Scientist: The target is a DNA binding HTH domain-containing protein: MIKVNELRGIIAKNGLTQSQVARKLDIVPQTFYEKMKKGIFGSDEISVMIKELHIENPMDIFFADDVT

The starting antibody Fv, numbered sequentially along each chain, is: VH: EVQLVESGGGLVQPGGSLRLSCAASGFTFSDYYMNWVRQAPGKGLEWVGEISPSRKSSTTHYAESVKGRFTISRDDSKNSLYLQMNSLKTEDTAVYYCARLDIDPRSPSGGDDGFDPWGQGTTVTVSS VL: DIVMTQTPLSLSVTPGQPASISCKSSQSLEDYDGYNDLNWVLQKPGQSPQRLIYEVSNRASGVPDRFSGSGSGTDFTLKISRVEAEDVGVYYCMQDYYLYTFGQGTKLEIK

All structures and binding outcomes here are computed, and none has been measured.

What does heavy-chain Ile103Thr do?

Colleague: Ile103, in CDR-H3, rests against target Gln20 and Arg23. The variant underperforms in silico, so the starting design remains our template. No reliable pose emerges, but threonine may be too polar to cover the carbon stems of those side chains.

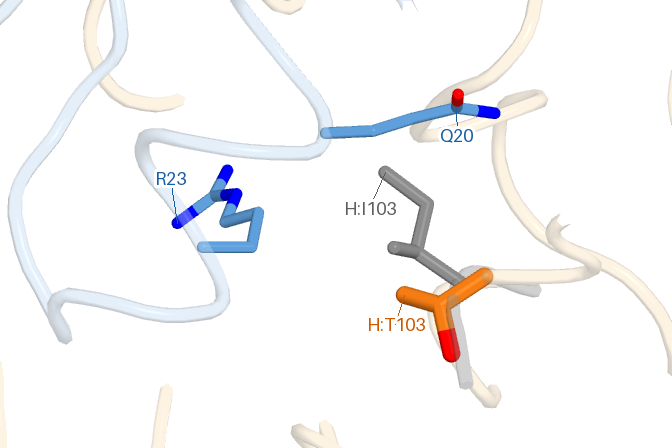
Heavy-chain Ile103Thr overlaid on the template's pose near target Gln20 and Arg23, with the old side chain gray, the new one orange and target residues blue. Throughout, dashed lines are the polar contacts of just the one model drawn; some don't hold up in repeat predictions, and the text doesn't count them.

Scientist: And heavy-chain Ile103Val, against those same two residues?

Colleague: Computed binding is about level, and the template stays. Valine keeps both contacts. It is close to threonine in size, which suggests that nonpolar character matters here.

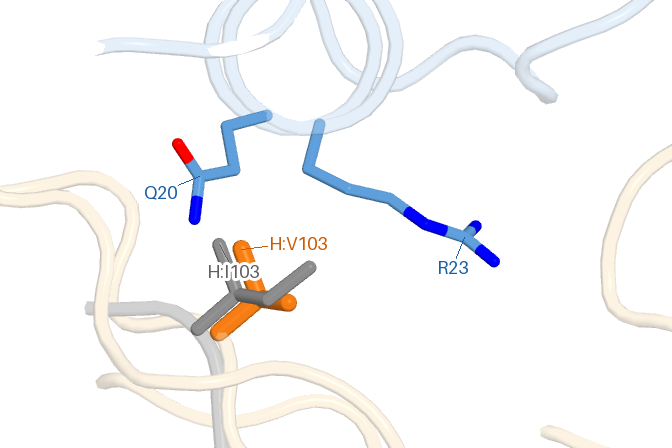
Heavy-chain Ile103Val with target Gln20 and Arg23.

Scientist: What about light-chain Tyr97Phe + Tyr100Asn?

Colleague: In CDR-L3, Tyr97 lies against target Gln30 and Tyr33 and shares a backbone hydrogen bond with Gln30. Light-chain Tyr100 hydrogen-bonds to target Arg23. The variant is a poorer predicted binder, with no dependable pose. Asparagine may not reach the arginine, though either mutation could be responsible.

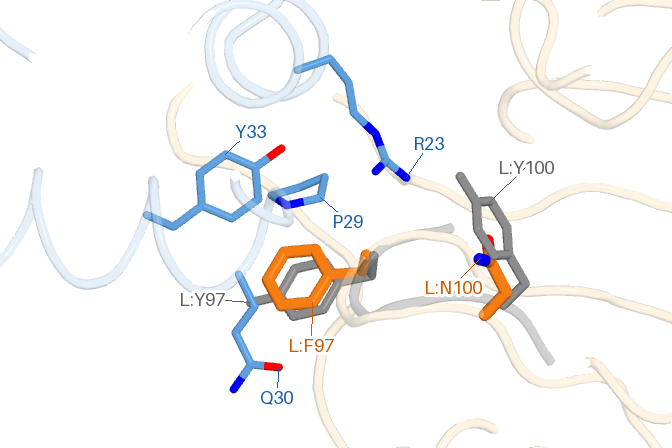
Light-chain Tyr97Phe + Tyr100Asn with target Arg23, Pro29, Gln30 and Tyr33.

Scientist: How does light-chain Tyr32Glu fare?

Colleague: This CDR-L1 tyrosine leans on target Lys37. The mutation is predicted to be harmless, but brings no gain and is not kept. Glutamate forms a salt bridge and a backbone hydrogen bond with target Arg8, perhaps offsetting the lost ring packing.

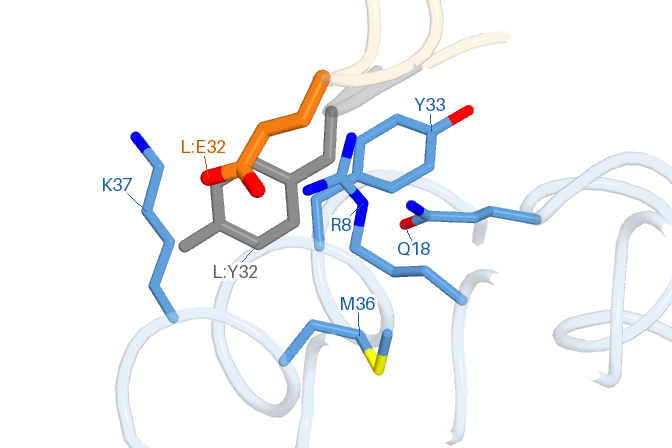
Light-chain Tyr32Glu with target Arg8, Gln18, Tyr33, Met36 and Lys37.

Scientist: And heavy-chain Leu101Ile?

Colleague: Leu101, in CDR-H3, presses against target Arg23. Computed binding goes down, and the pose is uncertain. Isoleucine is equally large but branches nearer the backbone, so shape probably matters.

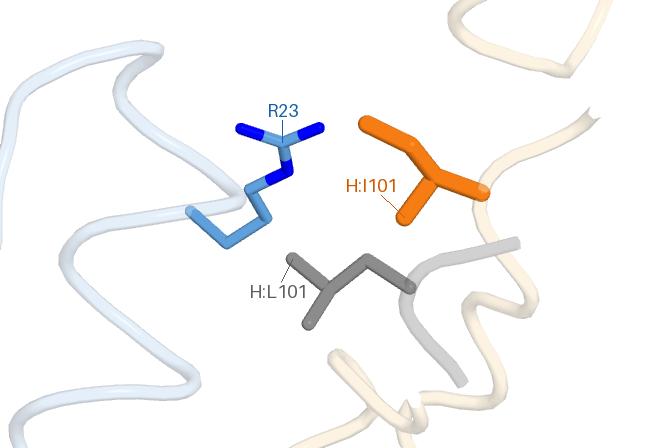
Heavy-chain Leu101Ile with target Arg23.

Scientist: What happens with heavy-chain Tyr33Leu + Leu101Met?

Colleague: Both original residues touch target Arg23. The CDR-H1 tyrosine also hydrogen-bonds to that arginine's backbone and to target Asp26. The pair is predicted to be harmful and gives no trustworthy pose. Losing a polar ring may hurt, but methionine's effect cannot be separated out.

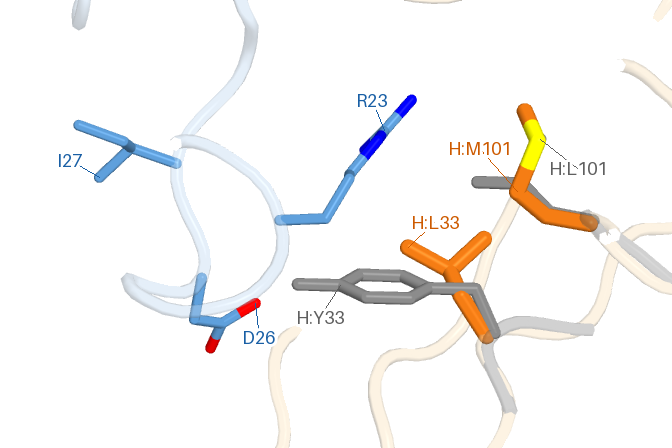
Heavy-chain Tyr33Leu + Leu101Met overlaid on the template's pose near target Arg23, Asp26 and Ile27.

Scientist: And light-chain Glu55Thr + Tyr97Leu?

Colleague: Glu55, in CDR-L2, only grazes target Thr17 and Ser19, while Tyr97 covers target Gln30 and Tyr33. This variant underperforms in silico and cannot be placed reliably. The missing ring is a plausible cause, though it is not tested alone.

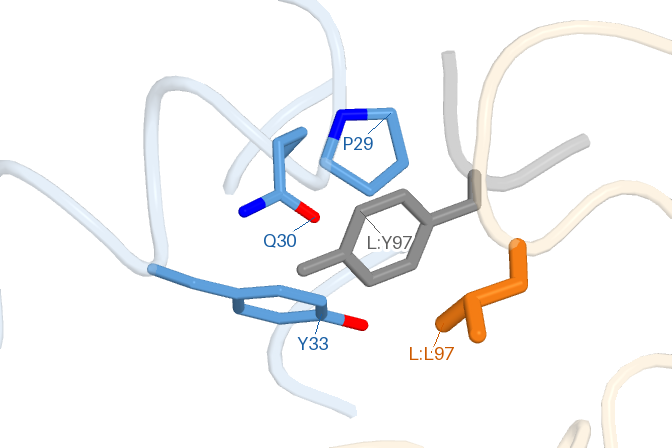
Light-chain Tyr97Leu with target Pro29, Gln30 and Tyr33.

Scientist: What does heavy-chain Ser52Asp do?

Colleague: Ser52, in CDR-H2, just brushes target Asp26. The result is a poorer predicted binder. Its contacts are unresolved, but two neighboring carboxylates would likely repel each other.

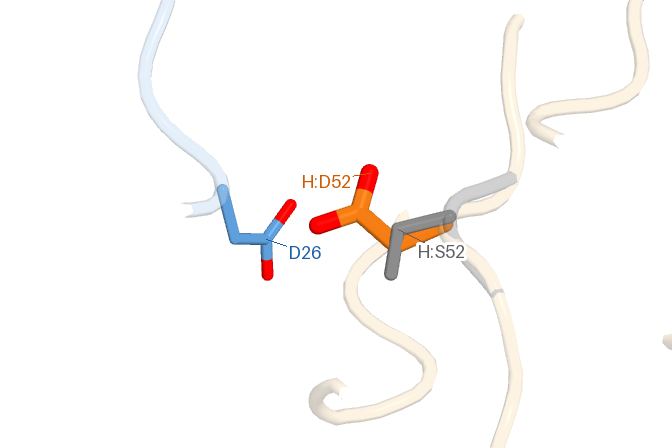
Heavy-chain Ser52Asp overlaid on the template's pose near target Asp26.

Scientist: How about heavy-chain Glu50Asp?

Colleague: Glu50, in the same loop, forms a salt bridge with target Arg23. Computed binding drops, leaving no convincing pose. Aspartate keeps the charge but may hold it too far from the arginine.

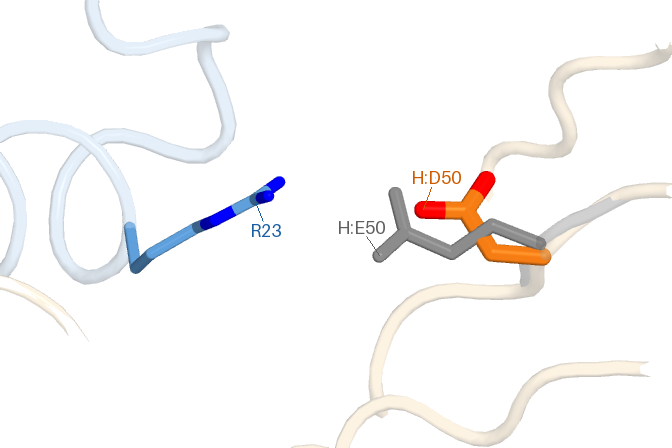
Heavy-chain Glu50Asp overlaid on the template's pose near target Arg23.

Scientist: And heavy-chain Tyr33Arg + Ser52Arg?

Colleague: The tyrosine engages target Arg23 and Asp26, and the serine sits at the edge of Asp26. Together the mutations are predicted to be harmful, with no settled pose. Arginines could complement Asp26, but their bulk and charge may be unwelcome beside Arg23.

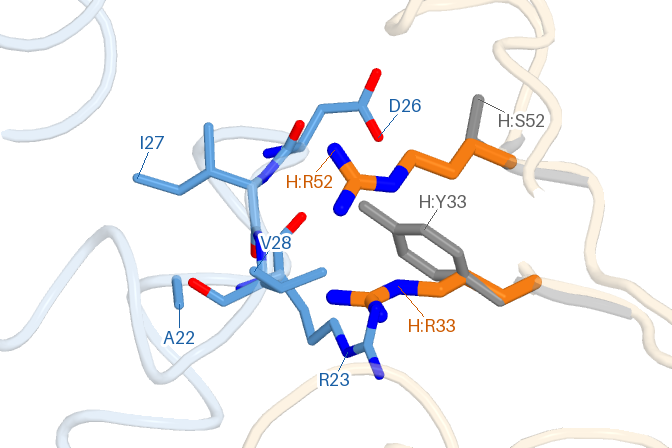
Heavy-chain Tyr33Arg + Ser52Arg overlaid on the template's pose near target Arg23, Asp26 and their neighbors.

Scientist: What about heavy-chain Ile103His + light-chain Glu55Gln?

Colleague: The isoleucine contacts target Gln20 and Arg23, and the glutamate skims target Thr17 and Ser19. The variant underperforms in silico, so the template is still the starting design. Its placement is unclear. Histidine, like threonine, may be too polar here, although the light-chain mutation could contribute.

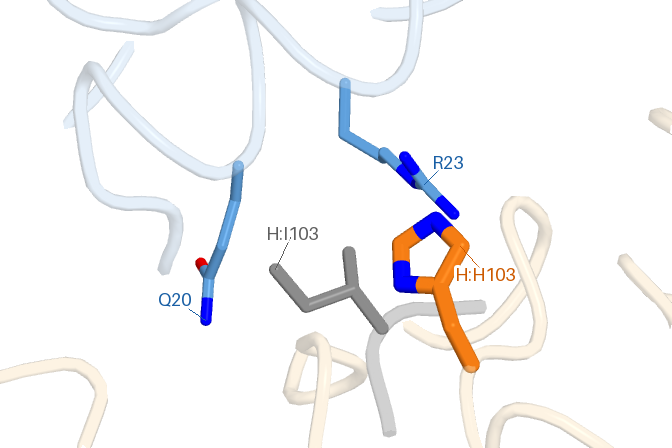
Heavy-chain Ile103His with target Gln20 and Arg23.

Scientist: And heavy-chain Tyr33His + light-chain Asp96Tyr?

Colleague: Heavy-chain Tyr33 hydrogen-bonds to target Asp26 and the Arg23 backbone, while Asp96, in CDR-L3, hardly reaches target Arg23 and Pro29. Computed binding goes up sharply, and this becomes the template. Histidine still rests on Arg23, without those hydrogen bonds, and the new tyrosine lies against target Ser19.

Elsewhere, heavy-chain Ser109 and Asp113 gain hydrogen bonds to target Gln20 and Ser19, respectively, while heavy-chain Pro105 loses one to target Lys24. The added ring may fill spare space, but neither mutation can take the credit alone.

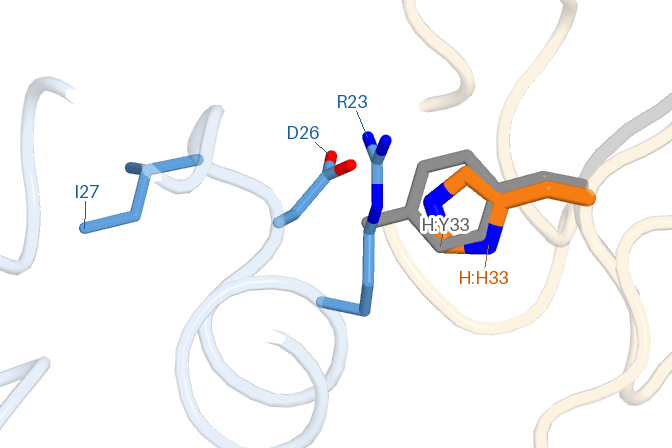
Heavy-chain Tyr33His with target Arg23, Asp26 and Ile27.

Scientist: How does heavy-chain Asp104Glu + light-chain Tyr98Lys compare?

Colleague: Asp104 has no lasting target contact, and Tyr98 sits against target Val28 and Gln30. The variant outperforms the template in silico and replaces it. Lysine keeps only the Val28 contact, and glutamate finds no steady partner. Heavy-chain Ile103 and Pro105 gain packing with target Gln20 and Leu16, respectively, although heavy-chain Glu50 loses its salt bridge. CDR-H3 may be seated better, but the mutated residues' own contacts do not explain the gain.

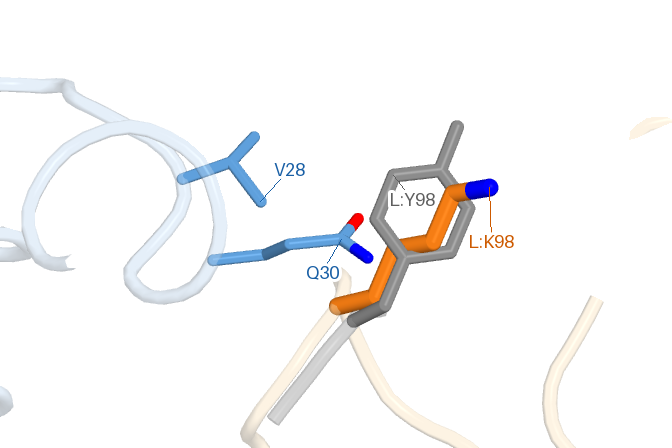
Light-chain Tyr98Lys with target Val28 and Gln30.

Scientist: And light-chain Tyr96Leu + Tyr97Asp?

Colleague: In this template, Tyr96 touches target Ser19 and Arg23, and Tyr97 holds target Gln30 and Tyr33. This is a far poorer predicted binder, lacking a credible pose. Removing two adjacent rings probably strips away much of the loop's packing surface.

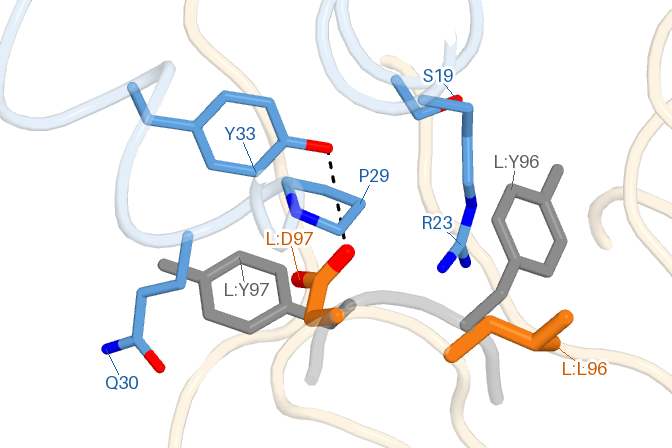
Light-chain Tyr96Leu + Tyr97Asp with target Ser19, Arg23, Pro29, Gln30 and Tyr33.

Scientist: What comes of heavy-chain Thr59Asn + Gly110Phe?

Colleague: Thr59 now has only glancing contact with target Asp26, as Gly110 does with target Gly15 through Thr17 and Gln20. Computed binding goes down. Asparagine hydrogen-bonds to Asp26, but phenylalanine finds little to touch. The heavy-chain Glu50 salt bridge returns, while heavy-chain Arg106 loses a backbone bond to target Gly15 and heavy-chain Asp113 a salt bridge to target Arg23. Replacing a flexible glycine may disturb CDR-H3.

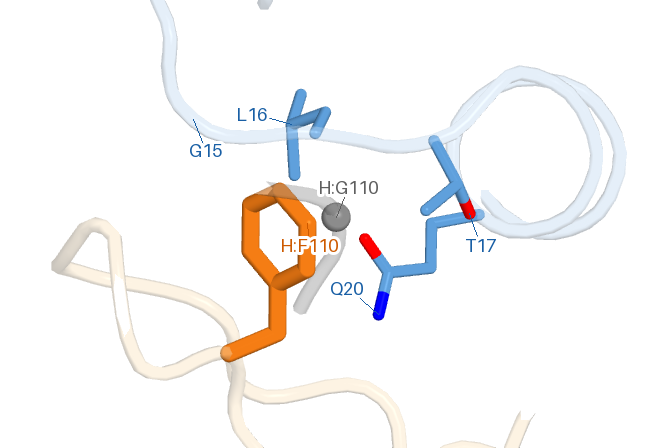
Heavy-chain Gly110Phe near target Gly15, Leu16, Thr17 and Gln20, with the template overlaid on the variant's pose.

Scientist: And light-chain Asp37Thr + Lys98Ile?

Colleague: Asp37, in CDR-L1, touches and hydrogen-bonds to target Tyr33, while Lys98 meets target Val28. The pair is predicted to be very harmful. Neither replacement holds a contact, and the binder shifts, gaining contacts with target Lys24 and Lys51 but losing packing at target Arg23, Tyr33 and Lys37. The aspartate may be an anchor, though the two effects are entangled.

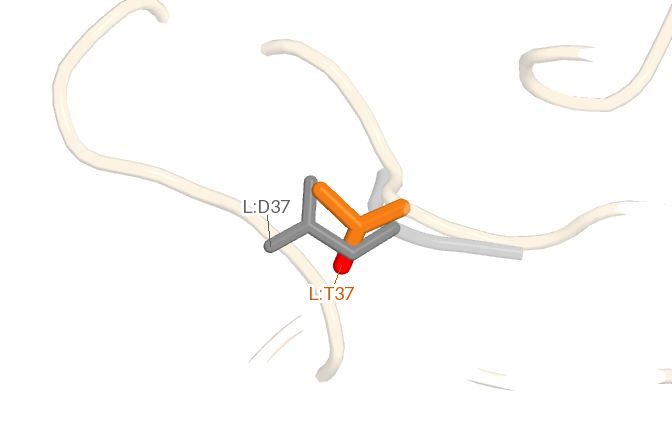
Light-chain Asp37Thr, with the template overlaid on the variant's pose and no target residue near enough to draw.

Scientist: What about heavy-chain Asp112Gln?

Colleague: Asp112, in CDR-H3, makes a backbone hydrogen bond to target Gln20. The variant is a better predicted binder and becomes the template. Glutamine itself scarcely meets Gln20. Heavy-chain Glu50 regains its salt bridge with target Arg23, and heavy-chain Asp113 trades a hydrogen bond to target Gln20 for one to Thr17. The benefit seems indirect, perhaps from easing repulsion within an acidic loop.

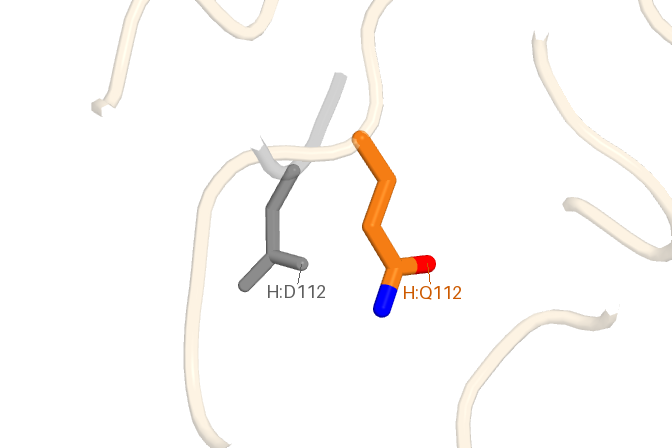
Heavy-chain Asp112Gln, with no target residue near enough to draw.

Scientist: Which design is best overall?

Colleague: That one, a far better predicted binder than the start, with a confidently modeled interface. It carries heavy-chain Tyr33His + Asp104Glu + Asp112Gln and light-chain Asp96Tyr + Tyr98Lys: VH: EVQLVESGGGLVQPGGSLRLSCAASGFTFSDYHMNWVRQAPGKGLEWVGEISPSRKSSTTHYAESVKGRFTISRDDSKNSLYLQMNSLKTEDTAVYYCARLDIEPRSPSGGQDGFDPWGQGTTVTVSS VL: DIVMTQTPLSLSVTPGQPASISCKSSQSLEDYDGYNDLNWVLQKPGQSPQRLIYEVSNRASGVPDRFSGSGSGTDFTLKISRVEAEDVGVYYCMQYYKLYTFGQGTKLEIK

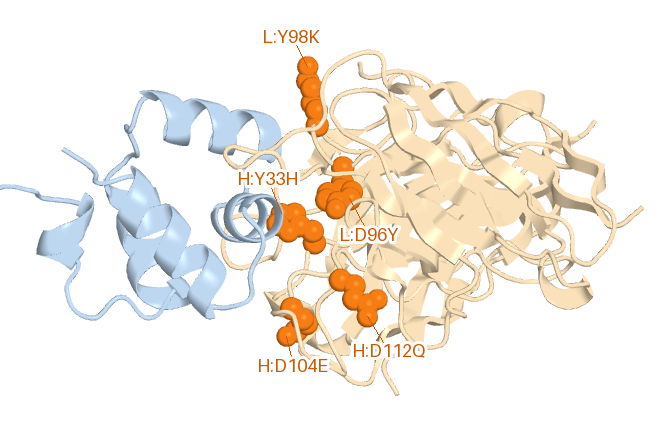
The final complex, with the target pale blue, the binder pale orange and side chains that differ from the start as orange spheres.

Scientist: So what does this target want from a binder?

Colleague: Around target Arg23 and Asp26, the predictions favor heavy-chain Leu101 for shape, Glu50 for a negative charge with reach, and a polar ring at heavy-chain position 33, with histidine doing best alongside light-chain Tyr96. Heavy-chain position 103 suits nonpolar isoleucine or valine, and 112 suits neutral glutamine over aspartate.

On the light chain, they favor tyrosines at 96 and 97 against target Ser19, Gln30 and Tyr33, with light-chain Asp37 as a hydrogen-bond partner for that target tyrosine. Light-chain position 32 accepts either a ring or an acid near target Arg8, and 98 accepts lysine beside target Val28.

They argue against shortening heavy-chain Glu50, putting an acid next to target Asp26, crowding arginines near target Arg23, or removing the paired light-chain rings.